Interviewer: A methionine stands out on this site, touched by both helices of a 71-residue minibinder. The target is an HPr domain-containing protein from a Nitrospirota bacterium.

The target sequence is: MDGPTGLTTLWVGRPHGFDNPLGKTDMEGEYKKCVTLINKWGLHAKTAFAFAKEAMKYESVITVEKGKKSADGKRMDDLLMLCAARGDTLEITAVGEDGEKALSSLADVVSSGFGEE

The starting binder is: DDDDDDDIDVDDYKEQLERVKKIIETLEKELDDELDEGDGDDEEFIEFLREVIERLKRRLRRLIRKIEEAR

Backbone model:
């Protein structure tokens, strides 16, 4: 592989097959927060869509966990598979340069009940 | 190597199957309500619903297949 001239010392520039799980970062870009669903219908079609659309505004990788289940926060179908209801606690993880902003925005959306009464 | 860690608890697959069925039913009702009322000018949401429903139907077929293979 030619052209490593812009390489940092963070990792070898291998083209494939060498991955760090994004849950443990050397860059201190991982942010986690637990939120509780307070809206009547929890994470349903409209609210899952709203969450995913908000998450798509950010470049960070967004993961949502409920118990042992996890979902890609930018995919509505993944979020719906969590079947999260009112009173359930979700752990949101954001990894990336804008992770703090992303997490703050997403946590606010959930804590406000997605604007639902 | 192939992914052969599909040796997961069959009861878990059946639980996922029921979840997927329920979600599809709910989304199809939501889609029908959006189309019926005519104030759903949000074509983006409608298109998203259609796509998600199709993806879930594919997942449903895959789950059924895995359950049958475990029997």
């Amino acid at each position: 592989m030619d052209g490593p001239t812009g390489l940092t010392t963070l990792w070898v520039g291998r083209p494939h097959g060498f991955d760090n799980p994004l849950g443990k970062t050397d860059m201190e870009g991982e942010y986690k927060k637990c939120v509780t669903l307070i809206n009547k219908w929890g994470l349903h079609a409209k609210t899952a869509f709203a969450f995913a659309k908000e998450a798509m505004k950010y470049e960070s990788v967004i993961t949502v966990e409920k118990g042992k289940k996890s979902a890609d926060g930018k995919r509505m179908d993944d979020l719906l598979m969590l079947c999260a209801a009112r009173g359930d606690t979700l752990e949101i993880t954001a990894v990336g340069e804008d992770g703090e902003k992303a997490l703050s925005s997403l946590a606010d959306v959930v804590s406000s009940g997605f604007g639902e009464e | 190597d192939d992914d052969d860690d599909d040796d997961i608890d069959v009861d878990d697959y059946k639980e996922q199957l029921e979840r997927v069925k329920k979600i599809i039913e709910t989304l199809e009702k939501e889609l029908d309500d959006e189309l019926d009322e005519g104030d759903g000018d949000d074509e983006e949401f409608i298109e998203f619903l259609r796509e998600v429903i199709e993806r879930l139907k594919r997942r449903l077929r895959r789950l059924i297949r895995k359950i049958e293979e475990a029997r």

How should we read the effects of changing it?

Designer: Every structure and outcome here is a model's prediction, plausible but unconfirmed by experiment. Each variant is compared with the parent, the best design up to that point.

Interviewer: What do Glu30→Leu, Glu34→Trp and Arg59→Phe do to the binder?

Designer: On its first helix, Glu30 touches target Ala45 and Glu34 forms a salt bridge with target Lys46. On the second, Arg59 pairs with the target's Asp77 and Asp78 and rests on that methionine, Met81. The variant underperforms badly in silico, with no reliable placement on the target. Removing charge pairs at both ends of the interface may be why.

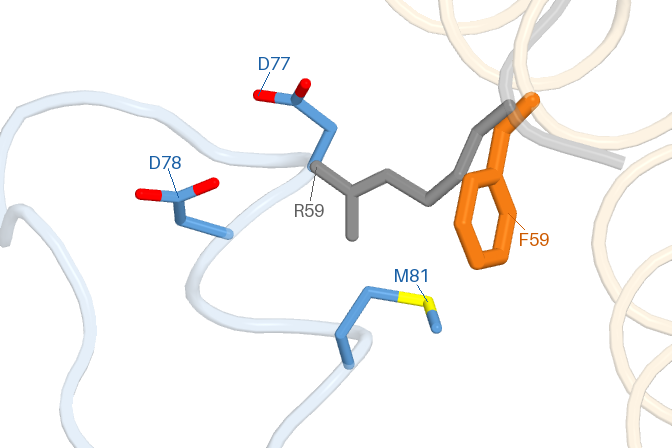
Arg59→Phe is shown with the old side chain gray, the new one orange, and target Asp77, Asp78 and Met81 blue. Only one of the repeated predictions is pictured each time, with dashes for its possible hydrogen bonds; only those that persist from model to model count as bonds in the text.

Interviewer: And Asp12→Asn, Glu30→Pro and Leu56→Ile?

Designer: Asp12, in the first helix, has no lasting contact, Glu30 meets target Ala45, and Leu56, in the second helix, grazes target Asp77 and Met81. In silico this greatly underperforms, and its docking is uncertain. Proline disrupts helices, making it a suspect, though its effect isn't isolated.

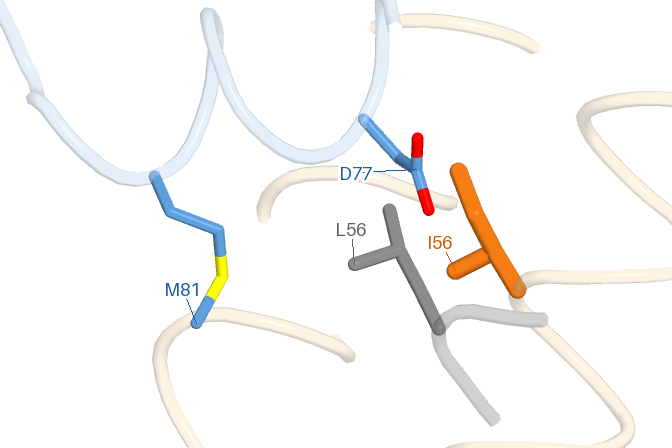
Leu56→Ile appears beside target Asp77 and Met81.

Interviewer: What about Arg19→Trp, Leu27→Trp and Arg59→Ala?

Designer: In the first helix, Arg19 touches target Cys83 near target Lys66 and Lys69, while Leu27 lies against target Ala45 and Leu80. Arg59 holds the target's two aspartates. The combination underperforms by a wide margin in silico and finds no convincing pose. The tryptophans may crowd the interface, while alanine cannot form salt bridges.

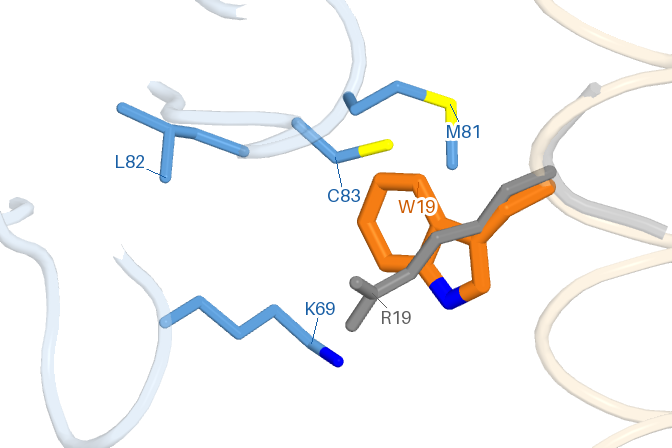
Arg19→Trp, overlaid on the parent's pose, is shown with target Lys69, Met81 and Cys83.

Interviewer: How does Phe48→Leu with Arg58→Ala fare?

Designer: Both are in the second helix, where Phe48 contacts target Phe49 and Met76 and Arg58 has no steady partner. The variant matches the parent in silico and isn't kept. Leu48 reaches the same two residues and Ala58 stays free, so an aromatic ring seems dispensable at 48.

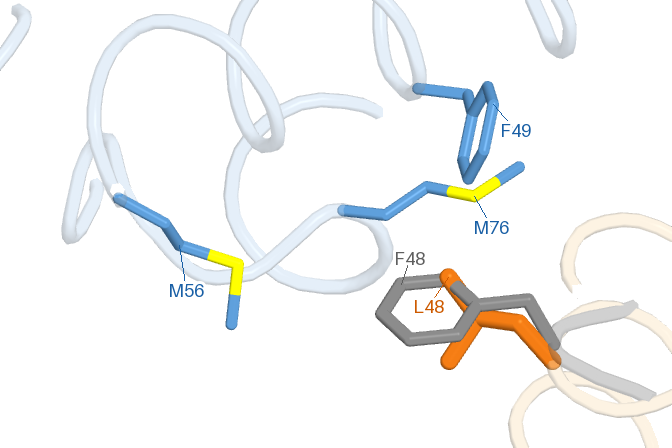
Phe48→Leu faces target Phe49, Met56 and Met76.

Interviewer: Suppose we combine Leu27→Ile, Glu30→Leu and Phe48→Ile?

Designer: Leu27 and Glu30 share target Ala45, Leu27 also meets target Leu80, and Phe48 covers target Phe49 and Met76. This one underperforms in silico, without a dependable pose. Isoleucine branches close to the backbone and may fit these helical positions less well, but any of the three could be responsible.

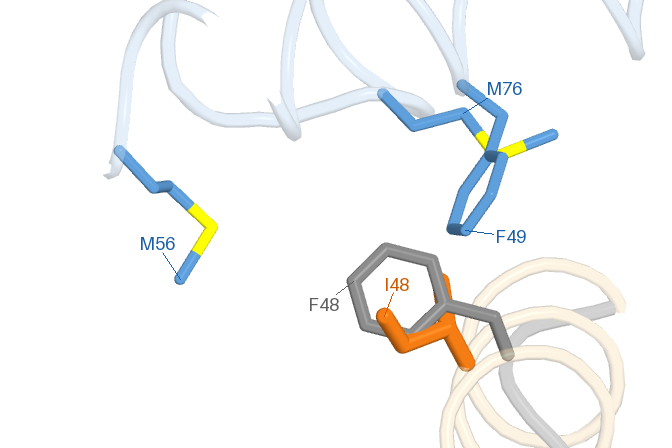
Phe48→Ile is drawn with target Phe49, Met56 and Met76.

Interviewer: What happens with Val52→Ala alone?

Designer: Val52 sits midway along the second helix, against target Met76 and Asp77. The variant strongly outperforms in silico and becomes the parent. Ala52 keeps both contacts, while binder Arg55 now leans on target Arg75 and binder Leu56 settles onto target Met81. Alanine favors helices, and its smaller size probably lets this one sit closer.

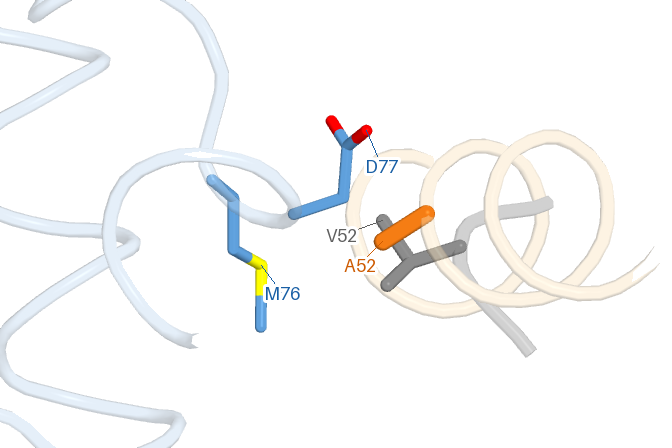
Val52→Ala lies opposite target Met76 and Asp77.

Interviewer: From there, what of Asp42→Leu and Phe45→Glu?

Designer: Asp42 is in the loop between the helices, with no regular contact. Phe45, early in the second helix, touches target Ala45, Lys46 and Phe49. The pair underperforms in silico. Leu42 stays unengaged, and Glu45 retains target Phe49 and pairs with Lys46 but loses Ala45. Binder Glu44 and Leu56 also lose their packing against target Phe49 and Met81, respectively. A salt bridge seems a poor trade for the ring's broad nonpolar surface.

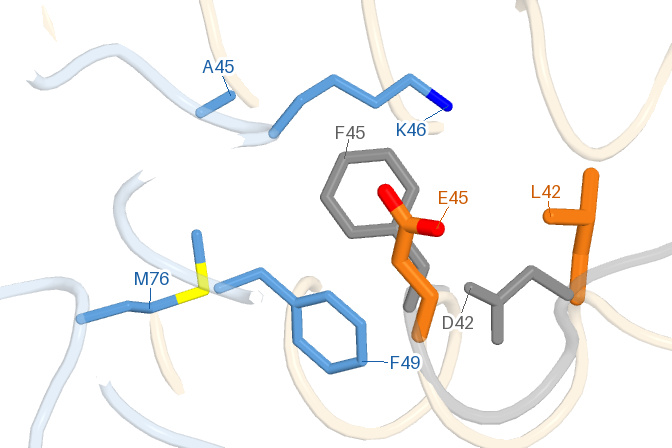
Phe45→Glu and Asp42→Leu are shown with target Ala45, Lys46, Phe49 and Met76.

Interviewer: And Glu34→Leu together with Ala52→Gln?

Designer: Glu34 pairs with target Lys46, and binder Ala52 nestles against target Met76 and Asp77. In silico, the result underperforms severely. Leu34 has no stable contact, while Gln52 touches target Met76 and hydrogen-bonds to the backbone of Asp77. Binder Arg59 gains a bridge to that aspartate, but Glu30 comes off target Ala45 and Leu56 off target Met81. The longer glutamine may prop the helix away, and the lost Lys46 bridge could contribute.

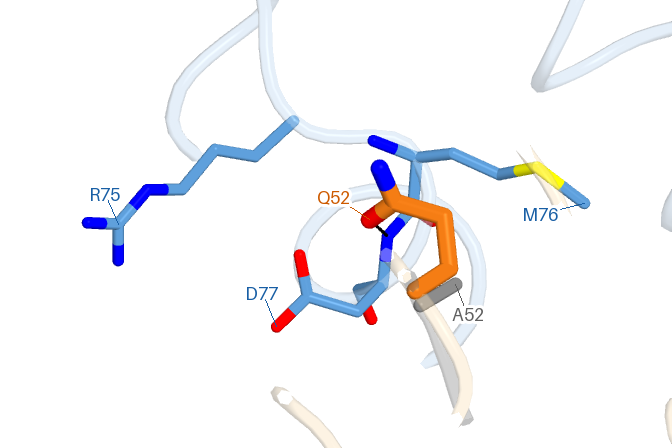
Ala52→Gln appears with target Arg75, Met76 and Asp77.

Interviewer: What comes of Arg19→Val, Phe48→Asn and Ala52→His?

Designer: In this parent, Arg19 touches target Met81 and Cys83, Phe48 spans target Phe49, Met56 and Met76, and Ala52 meets target Met76 and Asp77. The variant underperforms heavily in silico, and no bound arrangement is trustworthy. A polar group at 48 and bulk at 52 plausibly disturb the central packing.

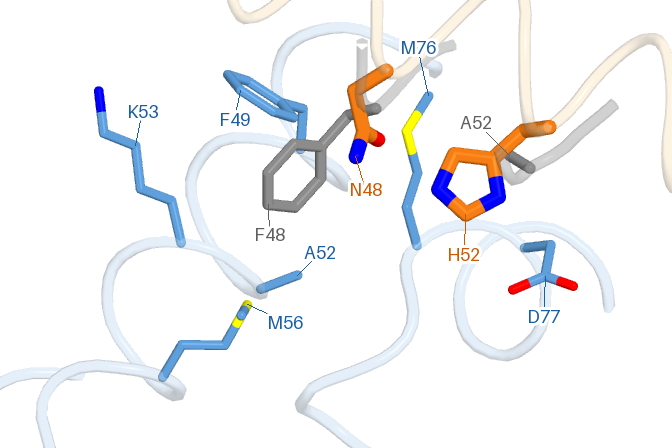
Phe48→Asn and Ala52→His are drawn near target Phe49, Met56, Met76 and Asp77.

Interviewer: How about Glu44→Asp, Arg55→Glu and Leu56→Lys?

Designer: All are in the second helix. Glu44 touches target Phe49 and bridges to Lys53, Arg55 lies against target Arg75 and Asp77, and Leu56 against target Asp77 and Met81. Together they underperform sharply in silico, leaving the pose unresolved. Target Asp77 may repel Glu55, and Lys56 may bring a charge where nonpolar packing is preferred.

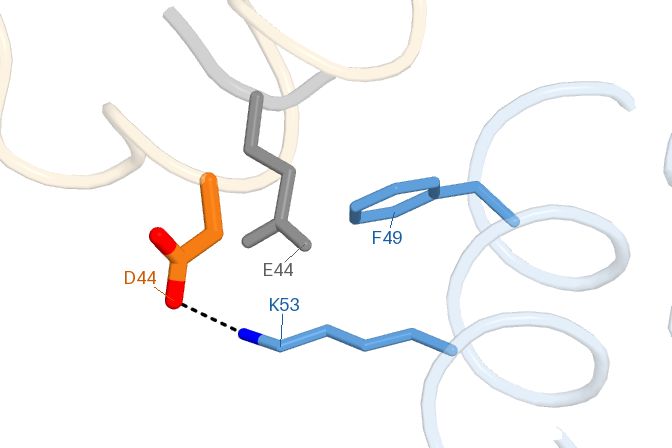
Glu44→Asp is shown beside target Phe49 and Lys53.

Interviewer: What does Phe48→Lys do by itself?

Designer: It replaces the ring covering target Phe49, Met56 and Met76, and it underperforms in silico. Lys48 still touches the phenylalanine but neither methionine. Since leucine is tolerated, this patch probably prefers a hydrophobic side chain of suitable shape.

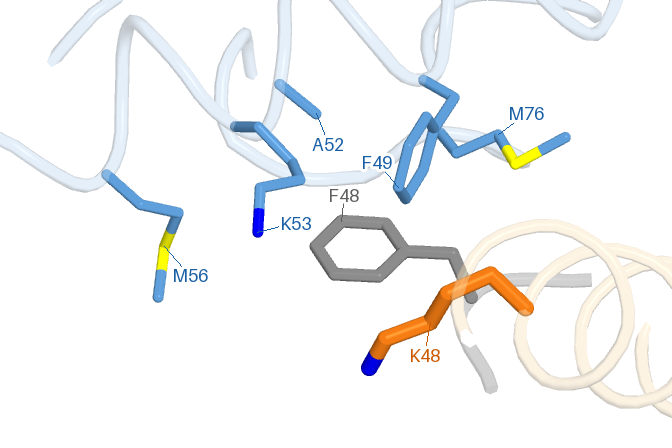
Phe48→Lys is pictured with target Phe49, Lys53, Met56 and Met76.

Interviewer: And Val20→Ala with Asp42→Asn?

Designer: Val20, in the first helix, rests on target Met81, while Asp42 in the loop has no consistent partner. This variant outperforms in silico, so both replacements carry forward. Ala20 still touches the methionine and Asn42 remains free, so the contacts don't explain the gain. A smaller side chain may accommodate Met81 better, or the loop may benefit from less negative charge.

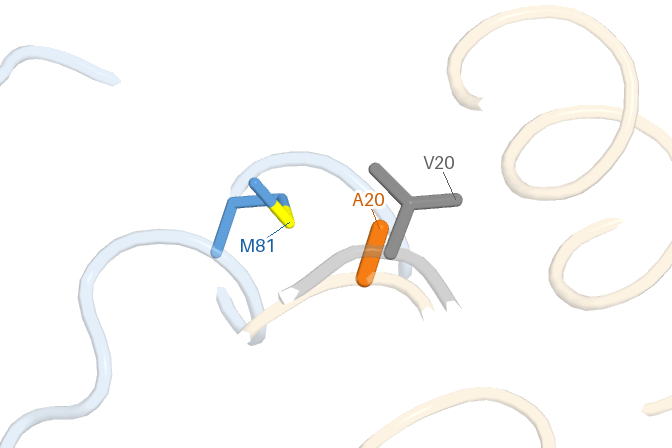
Val20→Ala sits next to target Met81.

Interviewer: What if Glu44→Asp comes alone?

Designer: Glu44 lies against target Phe49 and Lys53, pairing with the lysine's charge. The variant is level with the parent in silico, and the parent stays. Asp44 packs less against the lysine but keeps the bridge and the Phe49 contact, and binder Arg55 gains a bridge to target Asp77. This suggests the earlier loss involving Asp44 owes more to the replacements at 55 and 56.

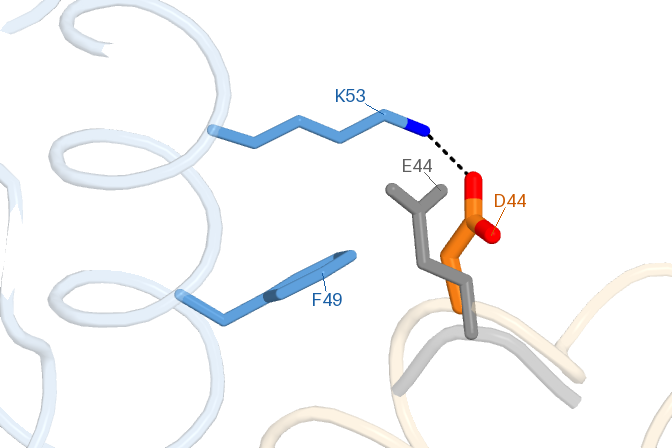
Glu44→Asp faces target Phe49 and Lys53.

Interviewer: How do Arg19→Asp, Glu30→Val and Lys66→Leu work out?

Designer: Arg19 touches target Cys83, close to the like charge of target Lys69. Glu30 meets target Ala45, and the binder's own Lys66, late in the second helix, has no steady contact. In silico the trio outperforms, giving a new parent. Asp19 touches target Met81 and Cys83, Val30 keeps target Ala45, and Leu66 stays off the interface, although binder Glu34 loses its bridge to target Lys46. Relief of repulsion at 19 and a nonpolar partner for Ala45 are both plausible, but the credit can't be divided.

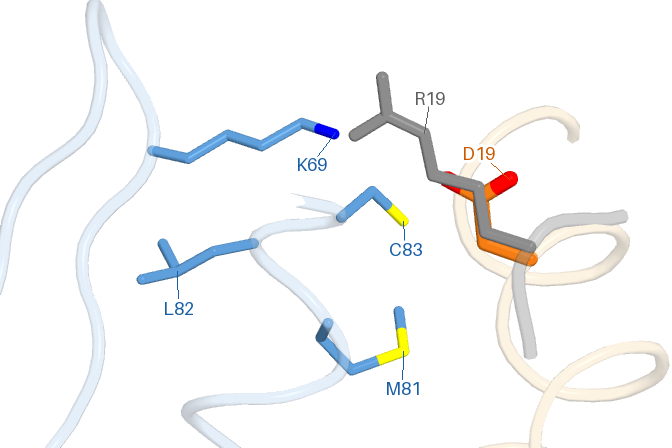
Arg19→Asp is shown among target Lys69, Met81, Leu82 and Cys83.

Interviewer: What about Asp12→Ser?

Designer: Asp12 has no persistent contact with the target. Performance in silico is essentially unchanged, and the replacement isn't adopted. Ser12 finds no partner either, as expected of a peripheral position.

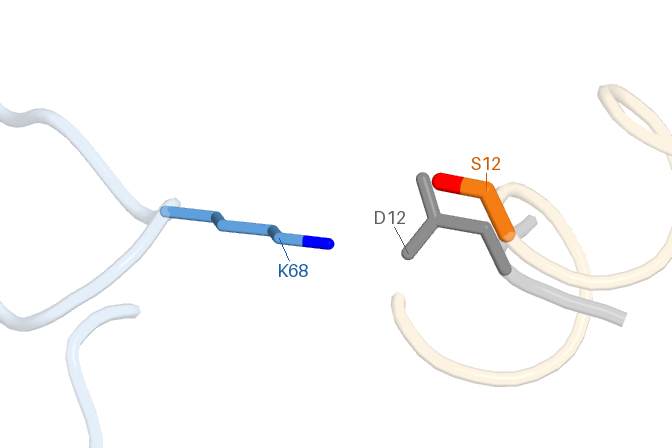
Asp12→Ser is drawn with target Lys68.

Interviewer: And Arg59→Leu?

Designer: Here Arg59 bridges to target Asp78 and rests on Met81. The variant roughly ties in silico, so arginine stays. Leu59 only brushes the methionine, but binder Arg55 gains a bridge to target Asp77, which may compensate.

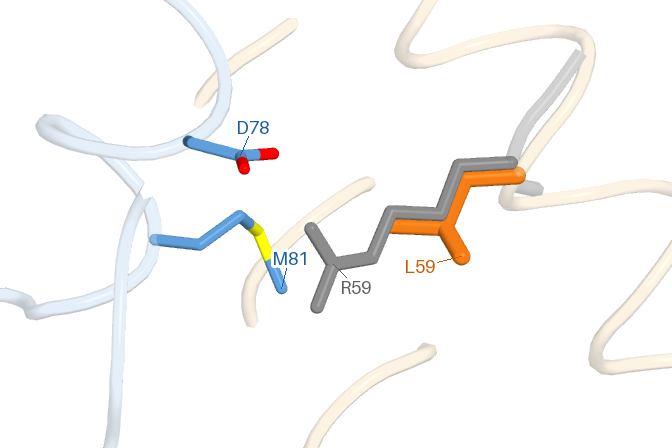
Arg59→Leu appears beside target Asp78 and Met81.

Interviewer: Which design is best overall?

Designer: The one carrying Arg19→Asp, Val20→Ala, Glu30→Val, Asp42→Asn, Val52→Ala and Lys66→Leu. It far outperforms the starting binder in silico, with a confidently predicted interface.

Its sequence is: DDDDDDDIDVDDYKEQLEDAKKIIETLEKVLDDELDEGDGDNEEFIEFLREAIERLKRRLRRLIRLIEEAR

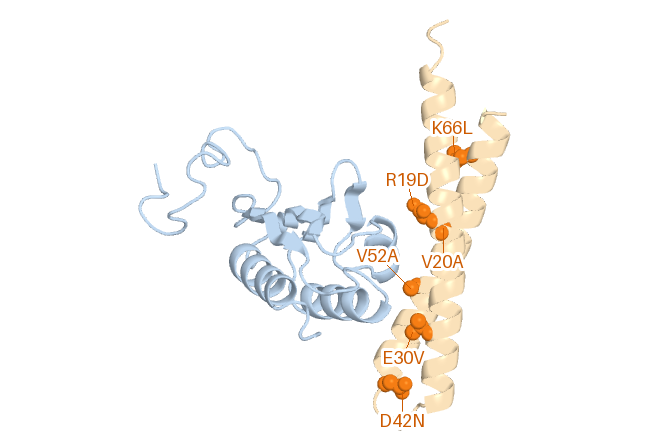
The whole final complex shows the target in pale blue and the binder in pale orange, with side chains that differ from the start as orange spheres.

Interviewer: So what does this target want from a binder?

Designer: The predictions favor a close-fitting hydrophobic face with charges around its rim. The clearest preference is alanine at binder position 52, opposite target Met76 and Asp77. Binder Ala20, Ile23 and Leu56 surround target Met81, binder Leu27 and Val30 cover target Ala45, and binder Phe45 and Phe48 meet target Phe49, with leucine acceptable at 48.

At the rim, either acidic residue at 44 suits target Lys53. Aspartate at 19, near the target's lysines, is favored, though like Ala20 and Val30 only as part of a combination. The salt bridges from 34 and 59 each appear dispensable. The predictions disfavor charged or polar residues at 45 and 48 and, with less certainty because other replacements accompany them, bulk at 52, tryptophans at 19 and 27, an acid at 55, lysine at 56 and proline within a helix.